Side-chain preferences of a minibinder against a HEAT repeat protein

The starting design was a 65-residue minibinder that laid two helices against its target, a HEAT repeat domain-containing protein from Bacteroidota. However plausible they seem, the structures and binding effects described here were all computed, not measured.

Target sequence: MKQKIYLSLTDNDIKALKAFVETKGSDDLKSLLKLQIEKEDQDSYIRHNAYLALSDMSGFKTEDFNDNSHLTYDLGLRLYHKRALKNYFQKIVNDLKSEKLITVKECENLEKVKDCLELIKSKL

Starting binder sequence: MSPEEEAELVRREHEELVDEIERGARRRLARARSRESRREIRERAERRVAAARKVPAMVVHEILN

On the binder's first helix, Val10 and Glu13 rested against target Tyr80 and Leu17 against target Arg78, while Glu6 and Glu20 formed salt bridges with target Arg83 and Arg78, respectively. On the second helix, Arg44, Arg47 and Arg48 lay along the target's Gly59–Phe60–Lys61 loop, with Arg44 also reaching target Asp64. Binder Lys54 paired with target Asp56, Val55 lay against target Met57, Tyr80 and His81, and Pro56 also met that tyrosine. Every mutation below was made in the binder, and each variant was compared with the current lead, initially the starting design.

1. Leu17 to Val was combined with Ala51 to Arg. The leucine had leaned on target Arg78, and the alanine had grazed the target from Asp56 to Gly59. The variant ranked about level with the start and was not kept. It could not be placed reliably on the target, so its contacts remained unknown.

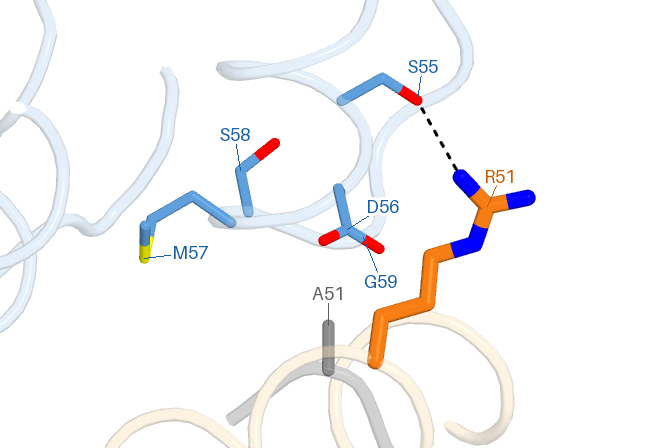
Ala51 to Arg, with the old side chain in gray, the new one in orange and target residues Ser55 to Gly59 in blue. Here and below, any dashes link polar atoms that lie close in one sampled model; only those that persist from model to model count as bonds in the text.

2. Glu13 to Phe replaced a residue resting on target Tyr80, and Ala51 to Lys lengthened the side chain beside target Asp56 to Gly59. The predicted effect was negative, and the start remained the current lead. No dependable binding geometry emerged, and neither mutation could be blamed individually.

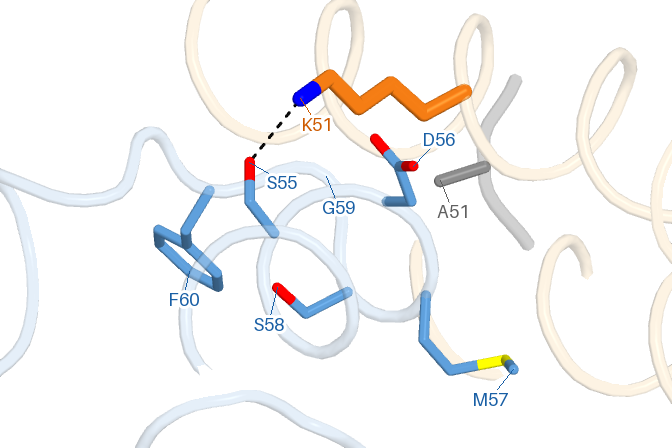
Ala51 to Lys beside target residues Ser55 to Phe60.

3. Leu17 to Glu put an acid where the binder met target Arg78, while Arg48 to Tyr altered its contact with target Gly59 and Phe60. This pair ranked lower and was dropped. Its placement was too uncertain to suggest a cause.

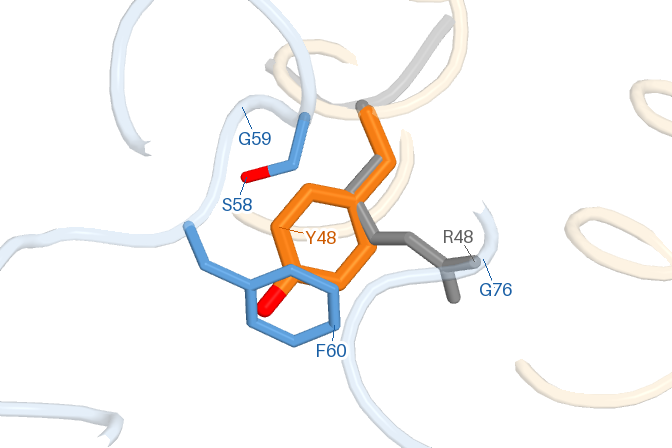
Arg48 to Tyr, overlaid on the earlier design's pose, with target Ser58, Gly59, Phe60 and Gly76.

4. Ala52 to Asp and Glu62 to Asp changed two second-helix residues that had only brushed the target, the first at Tyr80 and His81, the second at Asn87. The modelled interface improved greatly, and the variant became the current lead. Asp52 formed hydrogen bonds to target Tyr80 and His81, and Asp62 to target Asn87. A carboxylate can accept hydrogen bonds from tyrosine and histidine, as alanine's methyl group cannot. That offered a likely reason, although this variant did not separate the two mutations.

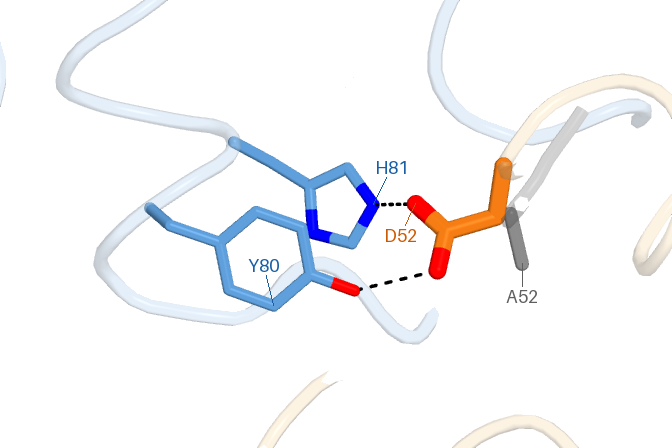
Ala52 to Asp with target Tyr80 and His81.

5. Glu13 to Asp shortened a side chain lying on target Tyr80, and Glu20 to Lys reversed the charge paired with target Arg78. Together they were predicted to be harmless, but were not adopted. Lys20 now faced a like charge, whereas Asp13 kept the tyrosine contact and formed its own salt bridge to target Arg78. The new pairing may have offset the lost one.

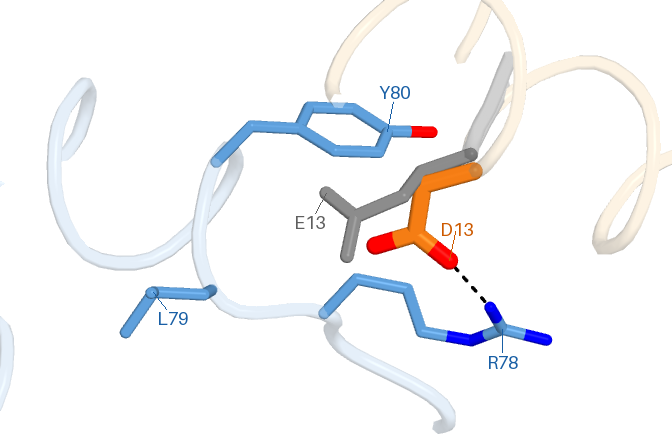
Glu13 to Asp with target Arg78, Leu79 and Tyr80.

6. Asp52 to Pro replaced the hydrogen-bond partner of target Tyr80 and His81. The mutation was predicted to impair binding severely, so Asp52 stayed. The variant had no reliable modelled position, but proline lacks the carboxylate and tends to distort helices, and either property could have contributed.

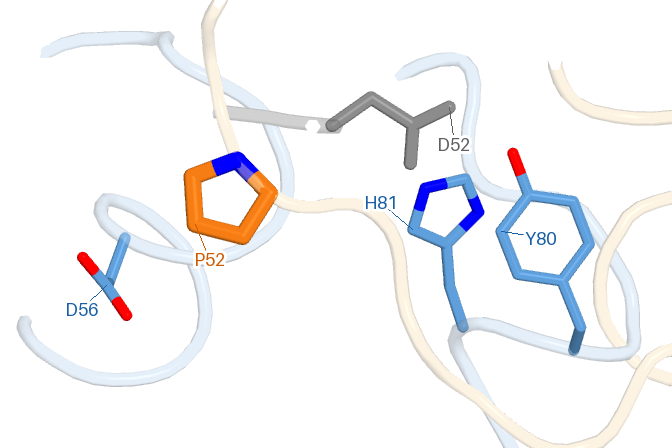
Asp52 to Pro, overlaid on the earlier design's pose, with target Asp56, Tyr80 and His81.

7. His14 to Ser came with Arg44 to Glu. The histidine had scarcely reached target Tyr80, and the arginine had rested on target Phe60. The predicted effect was strongly positive, and both mutations were carried forward. Ser14 settled against the tyrosine, while Glu44 kept the phenylalanine contact. Such modest contact changes did not readily explain the gain. Possibly Glu44 eased the crowding of positive charge among binder Arg47, binder Arg48 and target Lys61.

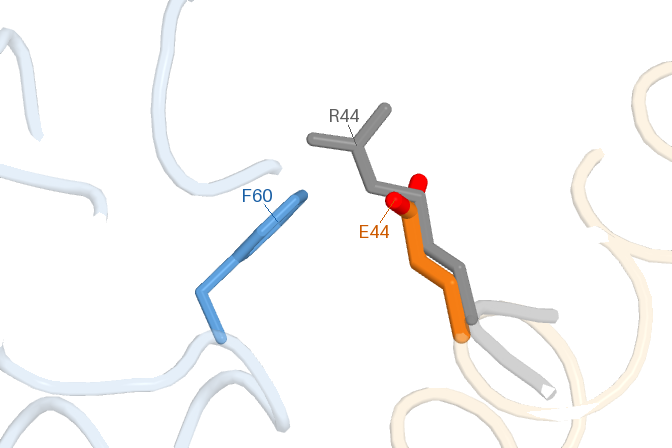
Arg44 to Glu beside target Phe60.

8. Glu6 to Gln neutralized the salt-bridge partner of target Arg83. The ranking hardly moved, and the current lead stood. Gln6 made no persistent contact with the target, which suggested that this bridge had contributed little, as is common for ion pairs exposed to water.

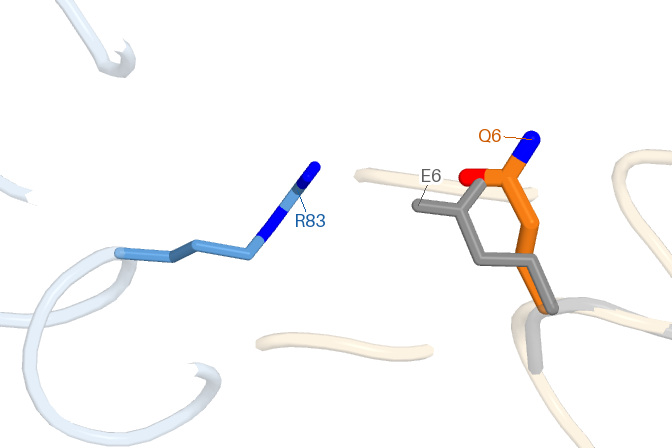
Glu6 to Gln with target Arg83.

9. Pro56 to Ala changed a second-helix residue that lay against target Tyr80. It was predicted to be helpful and joined the current lead. Ala56 only skimmed the tyrosine, binder Ser14 and Asp52 no longer packed against it, and Glu6 lost its bridge to target Arg83, although Asp52 kept its hydrogen bonds. The contacts therefore did not explain the gain; alanine may simply have suited the helix better than proline.

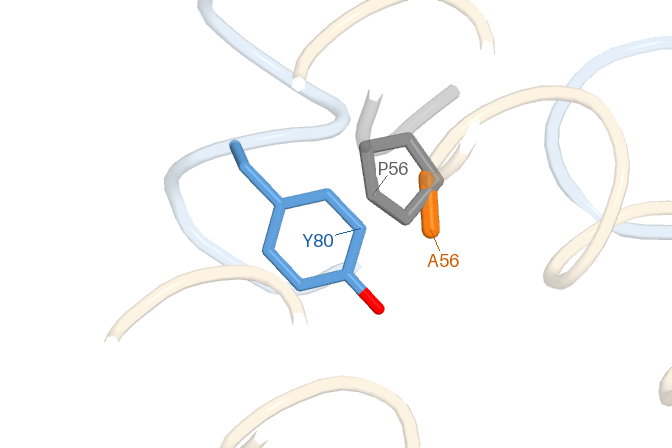
Pro56 to Ala beside target Tyr80.

10. Arg48 to Lys altered the contact with target Gly59 and Phe60, and Asp52 to Leu replaced the acid bonded to target Tyr80 and His81. The modelled interface deteriorated sharply, and the variant was discarded. Lys48 still met the same loop residues, but Leu52 made only glancing contact. Binder Glu44 also left target Phe60 and Val55 left target Tyr80, while Glu13 reached target Arg78. The missing hydrogen bonds were the likeliest cause, though a cost from Lys48 could not be excluded.

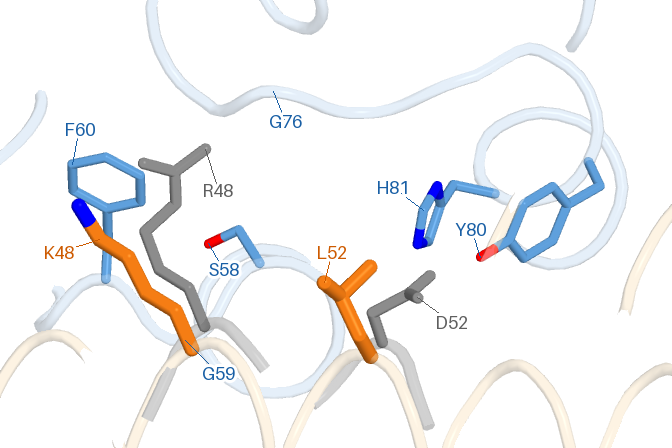
Arg48 to Lys and Asp52 to Leu with target Gly59, Phe60, Tyr80 and His81.

11. Asp52 to Trp, made alone, exchanged the same partner of target Tyr80 and His81 for a large aromatic residue. The variant ranked far lower and was rejected. Its contacts could not be assigned with confidence. Taken with the proline and leucine variants, it suggested that the site needed a compact hydrogen-bond acceptor, for which nonpolar bulk was no substitute.

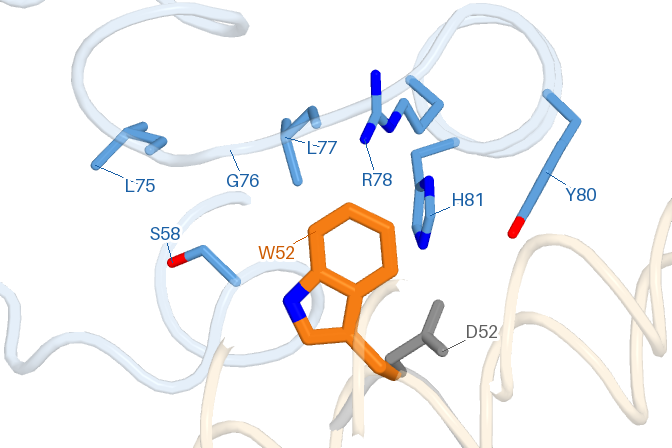
Asp52 to Trp among target Ser58, Leu75 to Arg78, Tyr80 and His81.

12. Val10 to Ile enlarged a side chain touching target Tyr80, and Glu20 to Asp shortened the acid paired with target Arg78. The predicted effect was neutral, and neither was retained. Both interactions survived, so these sites apparently tolerated small changes in size when the chemistry was preserved.

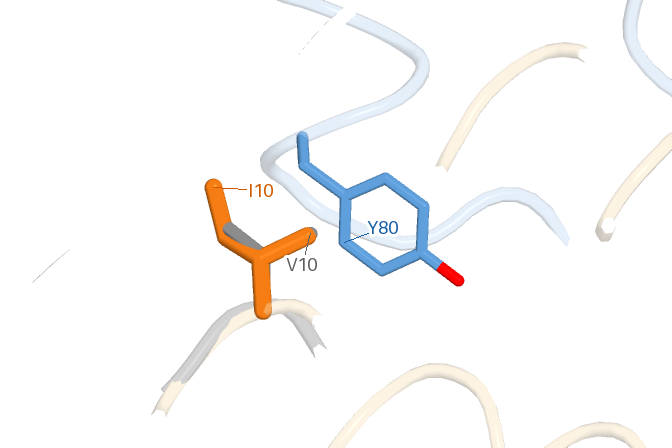
Val10 to Ile beside target Tyr80.

13. Ser14 to His restored the original residue at a position that by now only grazed target Tyr80. The variant ranked alongside the current lead, which kept Ser14. His14 touched the tyrosine just as lightly, and binder Val59 gained a contact with it. This pointed to Arg44 to Glu as the main source of the gain in variant 7, with the caveat that Ala56 had been introduced in between.

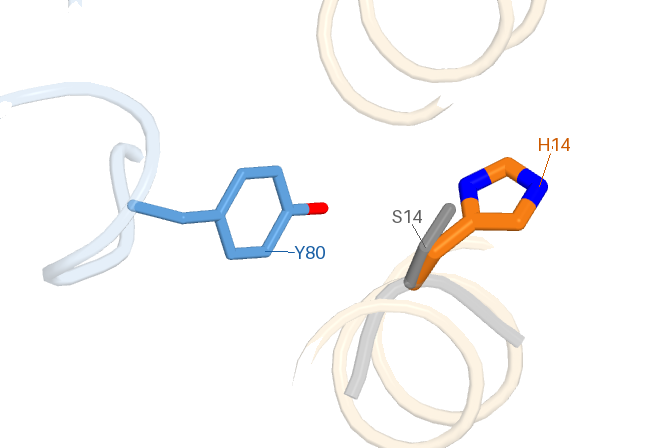
Ser14 to His beside target Tyr80.

14. Glu13 to Gly removed a side chain that had rested on target Tyr80. The change was predicted to be harmless but was not carried forward. Gly13 had little contact with target Arg78 or Tyr80, while binder Glu6 and Glu16 gained salt bridges to target Arg83 and Arg78, respectively. Either these compensated, or the original contact had mattered little.

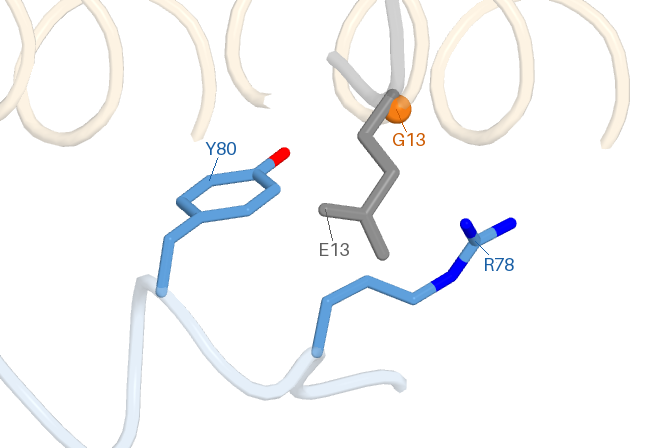
Glu13 to Gly with target Arg78 and Tyr80.

15. Ser14 to Glu placed an acid where serine had lightly touched target Tyr80. Predicted binding was essentially unchanged, and serine stayed. Glu14 also remained at the fringe of the interface, which probably explained why serine, histidine and glutamate fared alike.

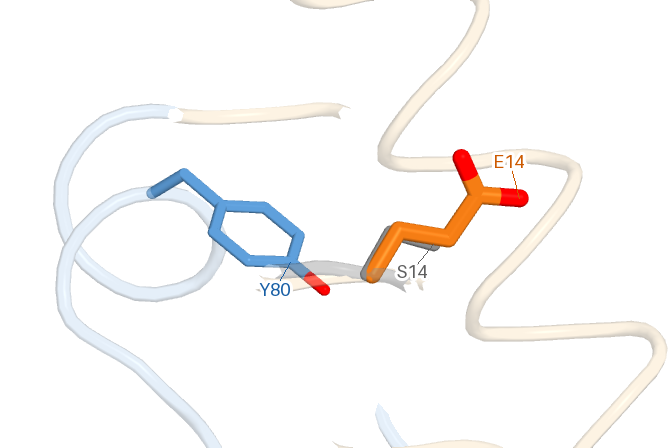
Ser14 to Glu beside target Tyr80.

16. Glu13 to Val and Ser14 to His changed two neighbors of target Tyr80, the first in close contact and the second marginal. The modelled interface neither improved nor deteriorated appreciably, leaving the current lead in place. Val13 lay against target Arg78 and Tyr80, His14 stayed marginal, and binder Ala56 and Val59 closed onto the tyrosine. Additional packing around this ring seemed to bring little benefit.

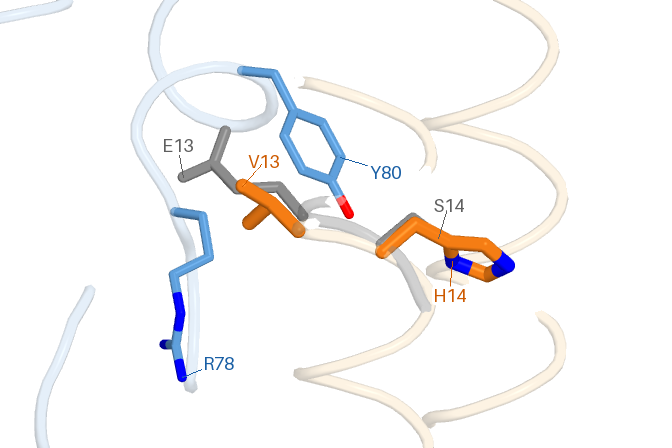
Glu13 to Val and Ser14 to His with target Arg78 and Tyr80.

17. Arg48 to Tyr, this time alone, replaced the residue lying across target Gly59 and Phe60. It was predicted to impair binding, and arginine was retained. Tyr48 met the same residues, but binder Glu44 lost its packing against target Phe60, as did Arg47 against target Gly59. New contacts from binder Glu6, Ala51 and Met58 to target Arg83, Ser58 and Tyr88, respectively, did not make up the difference. The rigid ring may have fitted the loop less well than a flexible arginine, unsettling its neighbors.

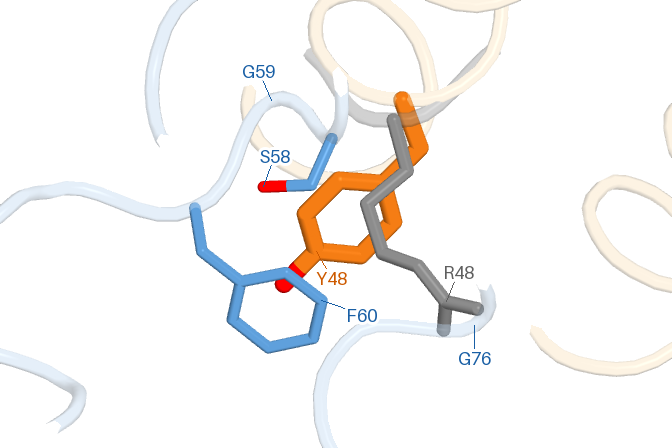
Arg48 to Tyr with target Ser58, Gly59, Phe60 and Gly76.

The best design overall was variant 9, which carried His14 to Ser, Arg44 to Glu, Ala52 to Asp, Pro56 to Ala and Glu62 to Asp. It ranked far higher than the start, and its interface was predicted with confidence.

Final binder sequence: MSPEEEAELVRRESEELVDEIERGARRRLARARSRESRREIREEAERRVAADRKVAAMVVHDILN

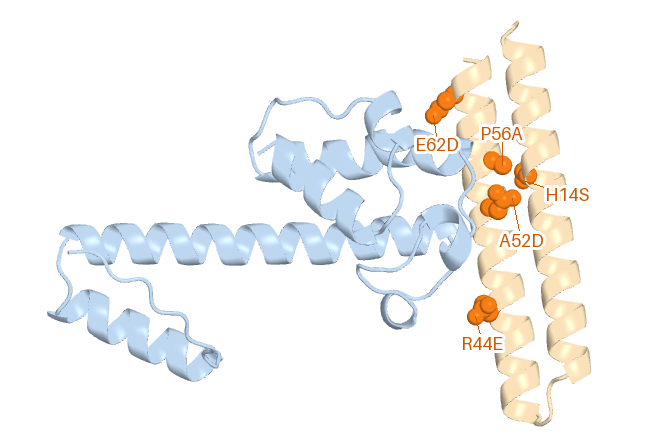
The final complex, with the target in pale blue, the binder in pale orange and the side chains that differ from the start as orange spheres.

Above all, the predictions favored aspartate at binder position 52, hydrogen-bonded to target Tyr80 and His81. Along the target's Gly59–Lys61 loop, they favored arginine over tyrosine at binder position 48 and probably glutamate over arginine at 44. Alanine was preferred to proline at 56, while the separate value of Asp62 remained unresolved. Binder Arg47, hydrogen-bonded to the backbone of target Gly59, Lys54, paired with target Asp56, and the nonpolar Val55 completed the second helix's interface, although none was varied.

The first helix was more permissive. The best model had aliphatic residues at binder positions 10 and 17 and an acid within reach of target Arg78, while positions 6, 13 and 14 accepted substitutions with little predicted effect. The changes to avoid, according to the predictions, were proline within the second helix, tyrosine at position 48 and, most of all, a nonpolar or bulky replacement for Asp52.